Scientist: The target is FecR, a regulator of iron dicitrate transport from Pseudomonadota, possibly just one domain of it: MEPWPADRQRQRLDDFVAELGRYRQGWLRCDPAVGHLRISGTFALGDSEQTLQALVDALPIRAQRRTRFWVTLTAA

The starting binder is an antibody Fv: VH: QVHLEESGGGLVKPGGSLRLSCVASGFTFSSYDMSWIRQAPGKGLEWLSYISKDGSEISNADSMKGRFTISRDNARSSLYLQVHSLRVEDTAVYYCARDSLLSPFSALIFDHWGQGTLVTVSS VL: QSALTQPPSASGTPGQRVTISCSGSSSKSGIDSVHWYQQLPGTAPKLLIYSTYKRPSGVPDRFSGSRSGTSASLAISGLRSEDEADYYCAAFDDSVNGAVFGTGTKVTVL

Here is the predicted structure of the unmutated complex.
């Protein structure tokens, strides 16, 4: 049973990324330079690539694949 | 146009060794991670081994258990699989596959495959 | 390590919609990102769907991917005789830092 979808209002990106990382394979990190950015909305944590794409679309950030399984969100 | 050409398969006795090769063309080989995947006759696909674009990172399926060694030569646009201690159950078509750049979030998405090279292990 | 589970076969008549499921146990919270491959008889596999939903260039939009709960699905709408092939799902397997394929589904066009 999935937890209730949480409405998020101005949650820090670094906190959200840590939470999202529990639902995906591999290592997901947030560059300290963008960790302060705030996100709002409702997110399905079980579909991490769709969620990551939504973040990249909404914020001035990009995803960098450091190794095949280590993704870092950095400034765009 | 992207092309991958495997070679080096053949008939070999149990306990024998082979070196499989894959020559790439139509793209910048050194920009892509690569994998080997096999398929036994009438069976499904089995991922074997991965190597990063600069060769610094390798991972292997448990079934390989150190018997297979992946390597690459970016100057020759070539991928290799050295196979040792072959067993009858290693009989399969061996494919090289290019790891896609289609996703910035995930690897091991094989967007191009060669036609395969057949390895037959029989006494 | 363990193959993803797919039905061994599926069938339909021309023009129908066929759906293939893909499920498996993960060391984490189920299947996250699933890719689909088509293997026509006697040929190498071809990437059909990646990242659960996306089509690479050249794949017709009658092929689509979805997920529900802990499983993923491939749908073929407007079924054609050339769709008769084996279909494999694939996902990341964190136990070996590698890929795992599904058991395969043979699609027959009646």
């Amino acid at each position: 049973m999935e937890p209730w979808p949480a409405d998020r209002q101005r949650q820090r990106l670094d906190d959200f990324v840590a939470e999202l990382g529990r639902y995906r394979q591999g290592w997901l990190r947030c560059d300290p330079a963008v960790g302060h950015l705030r996100i709002s909305g409702t997110f399905a944590l079980g579909d991490s690539e769709q969620t990551l794409q939504a973040l990249v679309d909404a914020l001035p950030i990009r995803a960098q694949r450091r190794t095949r399984f280590w993704v870092t969100l950095t400034a765009a | 146009q992207v092309h991958l050409e495997e070679s080096g398969g053949g008939l070999v006795k149990p306990g024998g060794s082979l070196r499989l090769s894959c020559v790439a063309s139509g793209f910048t080989f050194s920009s892509y991670d690569m994998s080997w995947i096999r398929q036994a006759p009438g069976k499904g696909l089995e991922w074997l081994s991965y190597i990063s674009k600069d060769g610094s990172e390798i991972s292997n399926a448990d079934s390989m258990k150190g018997r297979f060694t992946i390597s690459r030569d970016n100057a020759r646009s070539s991928l290799y699989l050295q196979v040792h201690s072959l067993r009858v159950e290693d009989t399969a078509v061996y494919y090289c596959a290019r790891d896609s750049l289609l996703s910035p979030f995930s690897a091991l998405i094989f967007d191009h495959w060669g036609q395969g090279t057949l390895v037959t292990v029989s006494s | 390590q363990s193959a993803l589970t797919q039905p061994p076969s599926a069938s339909g008549t021309p023009g129908q919609r066929v759906t293939i499921s893909c499920s498996g146990s993960s060391s984490k919270s189920g299947i996250d990102s699933v890719h689909w491959y088509q293997q026509l008889p006697g040929t190498a596999p071809k990437l059909l769907i990646y990242s659960t939903y996306k089509r690479p260039s050249g794949v017709p939009d009658r092929f689509s991917g979805s997920r529900s709960g802990t499983s993923a699905s491939l749908a073929i709408s407007g079924l054609r005789s050339e769709d008769e092939a084996d279909y494999y799902c694939a996902a990341f397997d964190d136990s070996v830092n590698g890929a795992v394929f599904g058991t395969g589904t043979k699609v027959t066009v009646l």

Where does it sit?

Colleague: Across the target's R24–Q25 loop, the stretch from D47 to V56, and A63 to F69. Binder residues take H: or L: for heavy or light chain and are numbered sequentially along each; target residues have no prefix. Every structure and binding effect here is inferred by computation, not observed.

Scientist: What happens to binding with H:A107P in CDR-H3?

Colleague: It probably deteriorates. The alanine rests against R65 and R68, while the proline design has no reliable pose. Proline restricts the backbone and removes its NH, which this position may not tolerate.

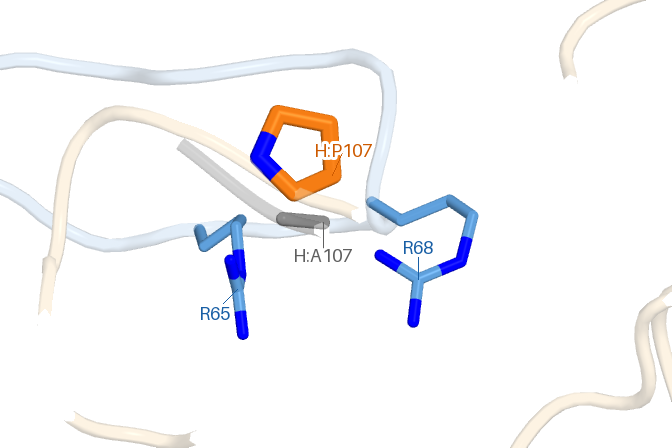
H:A107P near target R65 and R68, with the old side chain gray, the new one orange and target residues blue. In every panel, a dashed line is a polar contact in that particular model; only those that persist from model to model count as bonds in the text.

Scientist: How would L:D94N in CDR-L3 fare?

Colleague: Likely on par with the start. Aspartate and asparagine are similar in shape and both lie against Q25, so the charge seems to matter little in this setting.

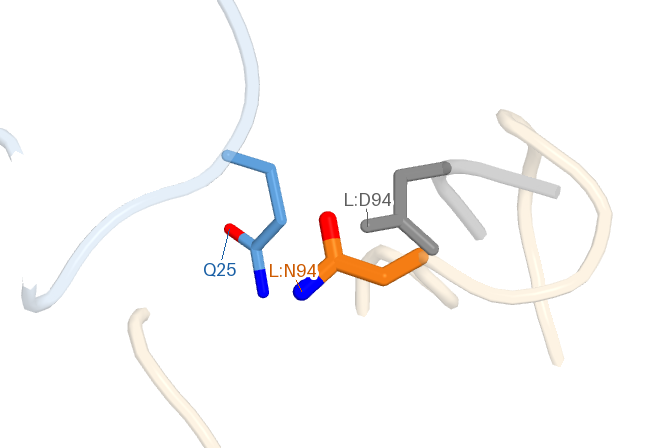
L:D94N beside target Q25.

Scientist: Does H:L108V in CDR-H3 outperform the start?

Colleague: No, the prediction is about even. The shorter valine still reaches F69. L:D94 gains a hydrogen bond to the G26 backbone, while H:S59 and L:N97 lose theirs to R68, perhaps cancelling out. We keep the start.

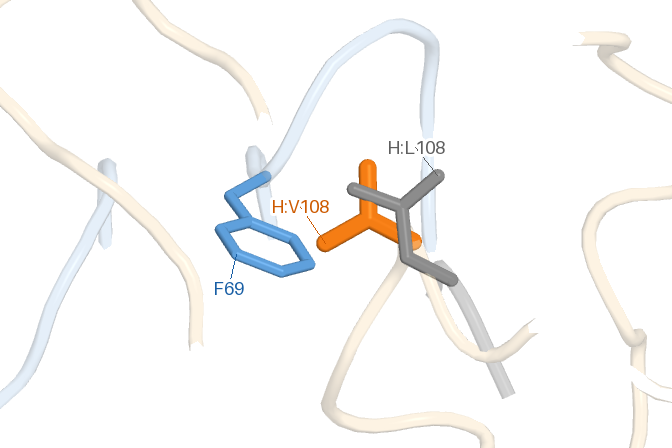
H:L108V beside target F69.

Scientist: What's the verdict on H:P104I in CDR-H3 together with L:D93Y in CDR-L3?

Colleague: Favourable: predicted binding improves, and this becomes the working design. The proline only grazes A63, R65 and V71. Isoleucine settles against A63 and makes a backbone hydrogen bond to R65. L:Y93 brushes Q25, where the aspartate had no lasting contact. Elsewhere, L:S29 meets Y23, L:R67 meets G46, and L:D94 bonds to the G26 backbone. Neither mutation appears alone, so the credit can't be divided.

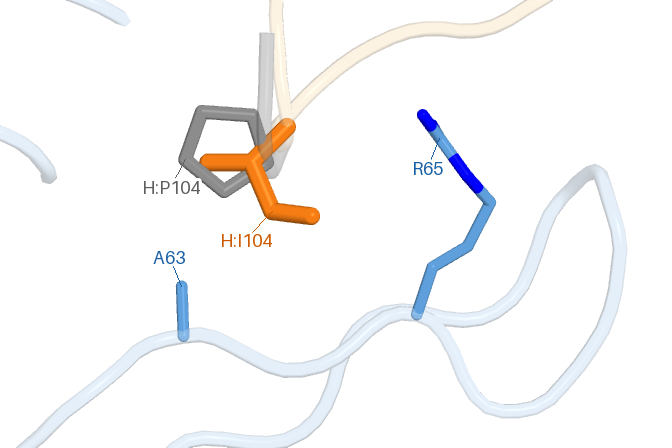
H:P104I with target A63 and R65.

Scientist: What does L:D32Y in CDR-L1 do?

Colleague: Binding probably deteriorates sharply. The aspartate nestles against R24 and S48, hydrogen bonding to both the side chain and backbone of S48. With tyrosine, no dependable pose emerges. A bulky ring presumably can't reproduce that compact polar fit.

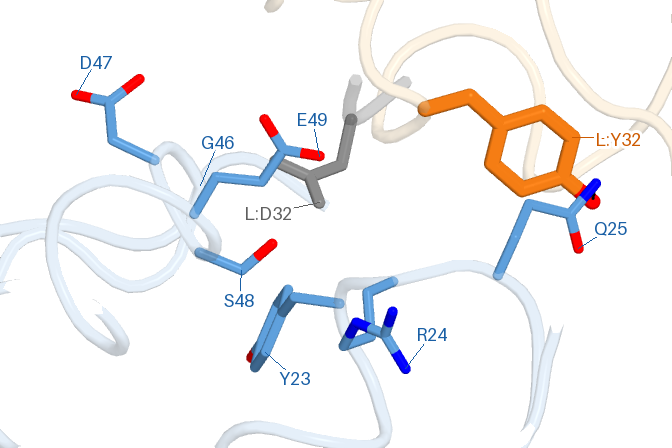
L:D32Y amid target R24, D47, S48 and E49.

Scientist: How would L:S51G in CDR-L2 plus L:N97Y in CDR-L3 compare?

Colleague: Likely worse than the working design. L:S51 hydrogen bonds to E49, and L:N97 lies against F69. Glycine removes the hydroxyl and tyrosine adds bulk, but the resulting pose is too uncertain to show which is responsible.

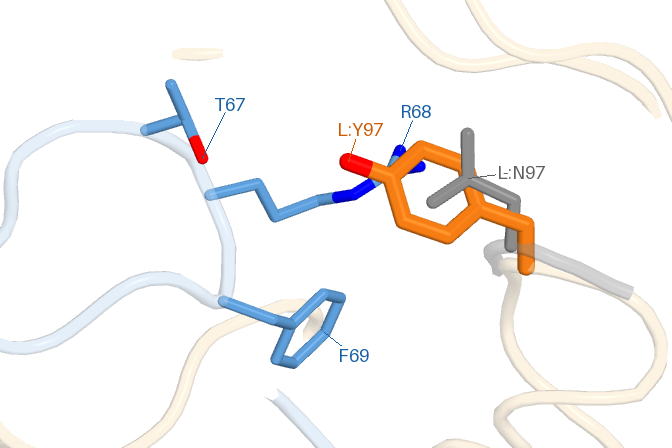
L:N97Y near target T67, R68 and F69.

Scientist: Does H:I58V in CDR-H2 beat the working design?

Colleague: No, it's predicted to be level. Neither residue keeps contact with the target, so trimming a methyl group plausibly changes little. The isoleucine stays.

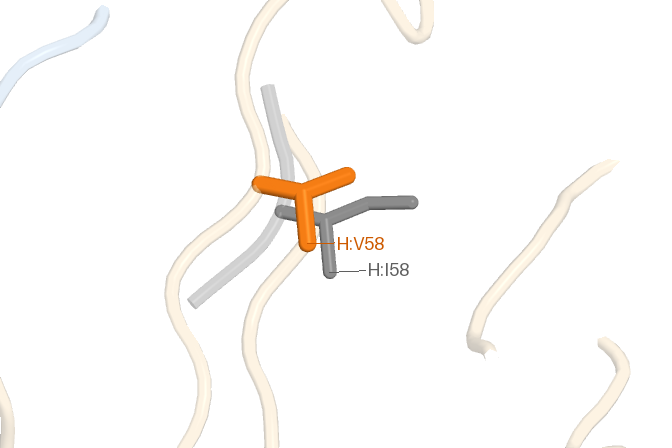
H:I58V, with no target residue close enough to draw.

Scientist: What's the verdict on L:D94N in the current working design?

Colleague: Favourable this time: computed binding improves, and we carry it forward. Asparagine keeps the contact with Q25 and the hydrogen bonds to Q25 and the G26 backbone, and also reaches W27. H:Y50 and H:S59 now meet F69, and L:Y93 sits more firmly against Q25. Meanwhile, H:Y50 and H:A107 leave R68, and L:K28 loses its bond to R24. Since this mutation was neutral earlier, its benefit seems to depend on the setting created by H:P104I and L:D93Y.

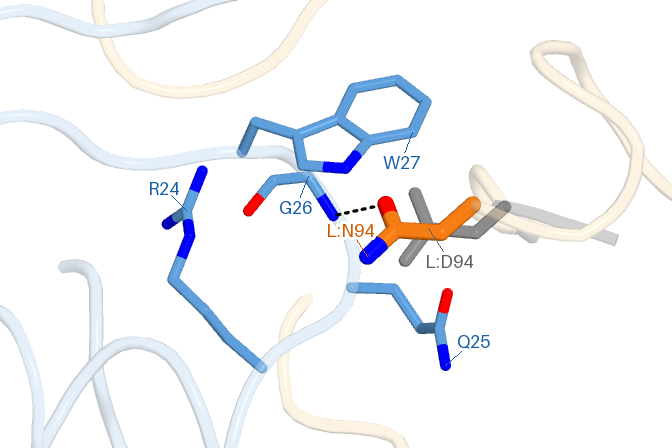
L:D94N along target R24, Q25, G26 and W27.

Scientist: What happens with L:D32G?

Colleague: Binding probably falls steeply. Glycine gives up the R24 contact and the bonds to S48, and merely skims Q25. H:S103 also loses its bond to E49, and L:R67 its G46 contact and D47 salt bridge. With both tyrosine and glycine faring badly, I infer that the aspartate's particular fit against S48 steadies this region.

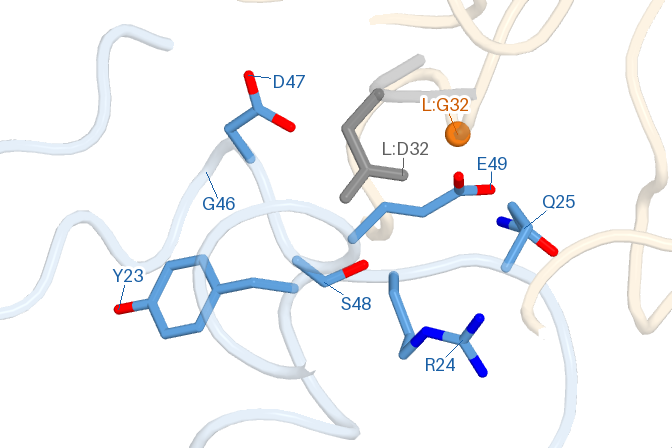
L:D32G near target R24, Q25, D47 and S48.

Scientist: How would H:Y50W in CDR-H2 fare?

Colleague: Likely better, so it joins the working design. Tyrosine touches F69 here, whereas tryptophan spans R68 and F69. Its broad ring system suits both an arginine and an aromatic neighbour, which may explain the gain. H:E57 also closes on R68 and bonds to its backbone, though H:S103 loses a backbone bond to R65.

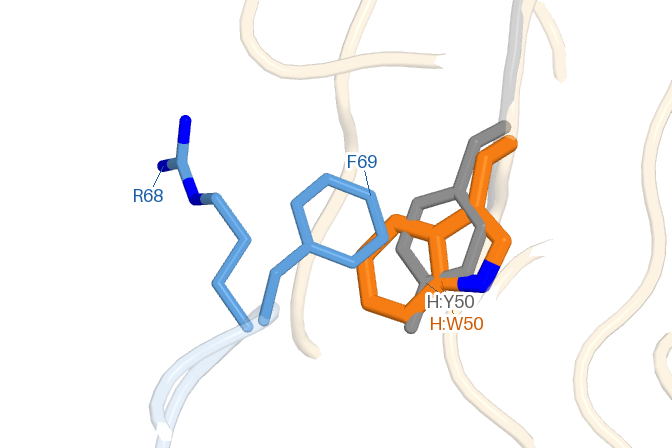
H:Y50W with target R68 and F69.

Scientist: Is L:N97D an improvement?

Colleague: No, predicted performance is comparable, and we keep asparagine. Aspartate retains the F69 contact and adds a hydrogen bond to W27 and a salt bridge with R68, while the H:I58 backbone also bonds to R68. The contacts don't explain the tie; the cost of stripping water from a charge may offset them.

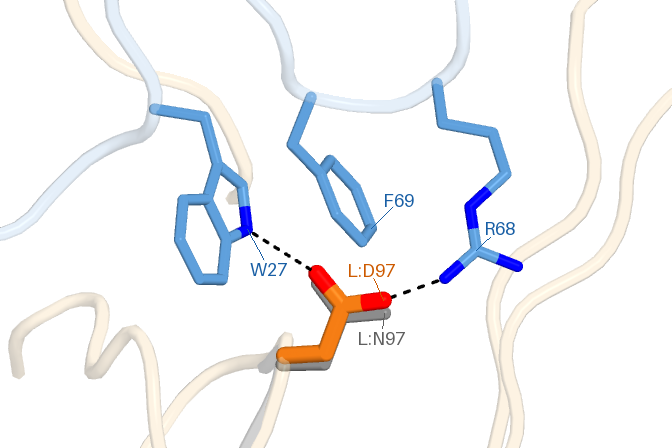
L:N97D among target W27, R68 and F69.

Scientist: What's the verdict on L:G30V in CDR-L1?

Colleague: Favourable, with stronger predicted binding, and it enters the working design. Glycine makes no stable contact, while valine fits against P3 and Y23. Covering those rings with a small hydrophobic group apparently outweighs L:D32 now lying close to the similarly charged D47.

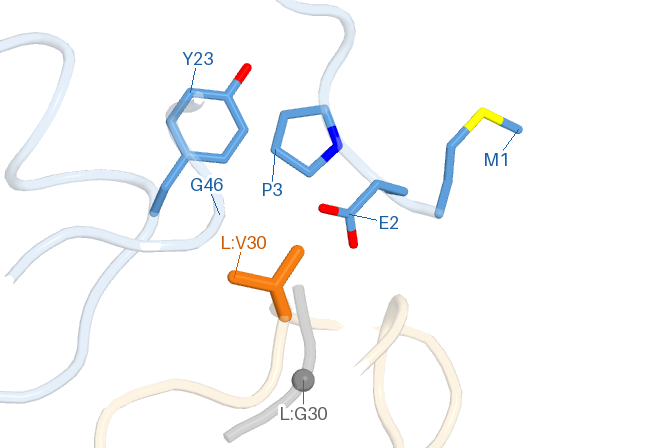
L:G30V near target E2, P3, Y23 and G46.

Scientist: What happens with H:F105A in CDR-H3?

Colleague: Binding probably weakens greatly. The phenylalanine sits among E49, L52, Q53, V56 and A63. Alanine keeps the backbone bond to R24 and adds one to E49, but its side chain reaches only S48 and E49. H:I104 and L:K54 pick up contacts with E49, while L:S33 loses its bond there and H:E57 its bond to the R68 backbone. The new contacts seemingly can't make up for vacating a largely hydrophobic pocket.

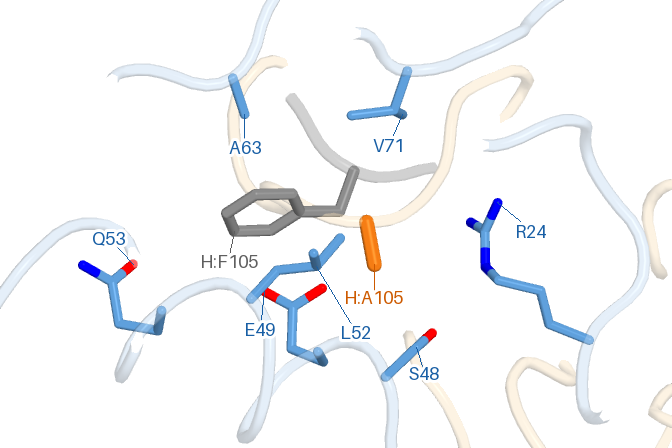
H:F105A with target R24, E49, L52, Q53 and A63.

Scientist: How would L:Y53R in CDR-L2 compare?

Colleague: Likely worse than the working design. Tyrosine both lies against D47 and hydrogen bonds to it. Arginine forms a salt bridge instead, but the L:R67 bridge to D47 disappears, as does L:D32's contact with it. The design may just exchange one bridge for another while sacrificing the ring's fit.

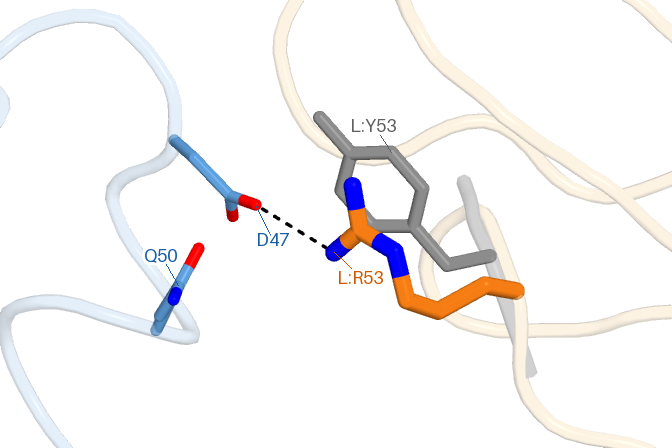
L:Y53R near target D47 and Q50.

Scientist: Does L:S51P outperform the working design?

Colleague: No, it's predicted to fall far short. Proline touches E49 but can't donate serine's hydrogen bond. L:Y53 also loses its hold on D47, suggesting a disturbed loop, despite a new salt bridge from H:D99 to R65. The earlier design containing L:S51G also lacked this hydroxyl and declined, though it had another mutation.

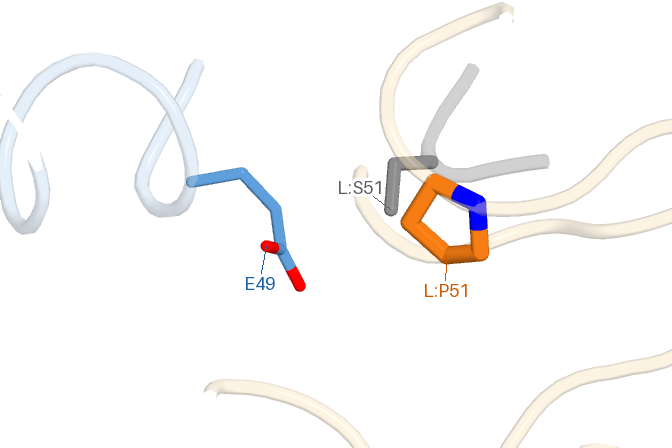
L:S51P beside target E49.

Scientist: What's the verdict on L:S33D in CDR-L1?

Colleague: Unfavourable, with much weaker predicted binding. Serine hydrogen bonds to E49, whereas aspartate puts a negative charge beside it. That repulsion probably outweighs a new salt bridge with R24. L:D32 also slips off D47, and L:Y93 off Q25.

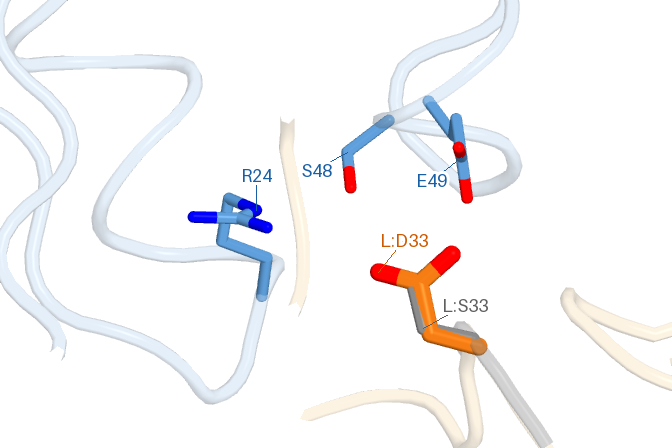
L:S33D with target R24, S48 and E49.

Scientist: Which design is best overall?

Colleague: The one carrying H:Y50W, H:P104I, L:G30V, L:D93Y and L:D94N. It's predicted to bind far better than the start, with a confidently modelled interface: VH: QVHLEESGGGLVKPGGSLRLSCVASGFTFSSYDMSWIRQAPGKGLEWLSWISKDGSEISNADSMKGRFTISRDNARSSLYLQVHSLRVEDTAVYYCARDSLLSIFSALIFDHWGQGTLVTVSS VL: QSALTQPPSASGTPGQRVTISCSGSSSKSVIDSVHWYQQLPGTAPKLLIYSTYKRPSGVPDRFSGSRSGTSASLAISGLRSEDEADYYCAAFYNSVNGAVFGTGTKVTVL

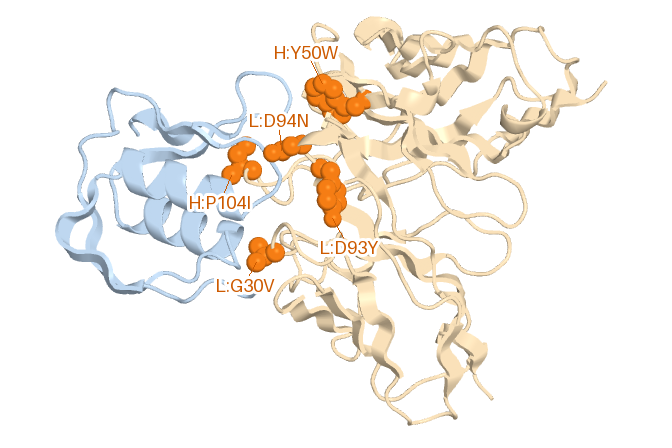
The whole final complex, target pale blue and binder pale orange, with side chains that differ from the start as orange spheres.

Scientist: So what does this target want from a binder?

Colleague: The predictions favor a large hydrophobic side chain, H:F105, in the pocket by L52, V56 and A63, and a polar network around the acidic D47–E49 stretch. There, L:D32 bonds to S48, the hydroxyls of L:S33, L:S51 and H:S103 serve E49, and L:Y53 and framework residue L:R67 hold D47.

Around that core, they favor a broad aromatic at H:50 over R68 and F69, and a small hydrophobic residue at L:30 against P3 and Y23. They also favor the pairing of H:I104 and L:Y93 and, with it, a neutral amide at L:94 along Q25 to W27.

They argue against shrinking H:F105, swapping L:D32 for a ring or glycine, putting proline at H:107 or L:51, and placing an acid at L:33 beside E49. A new salt bridge alone is no reason to expect tighter binding, especially when it displaces a well-fitted hydrogen bond.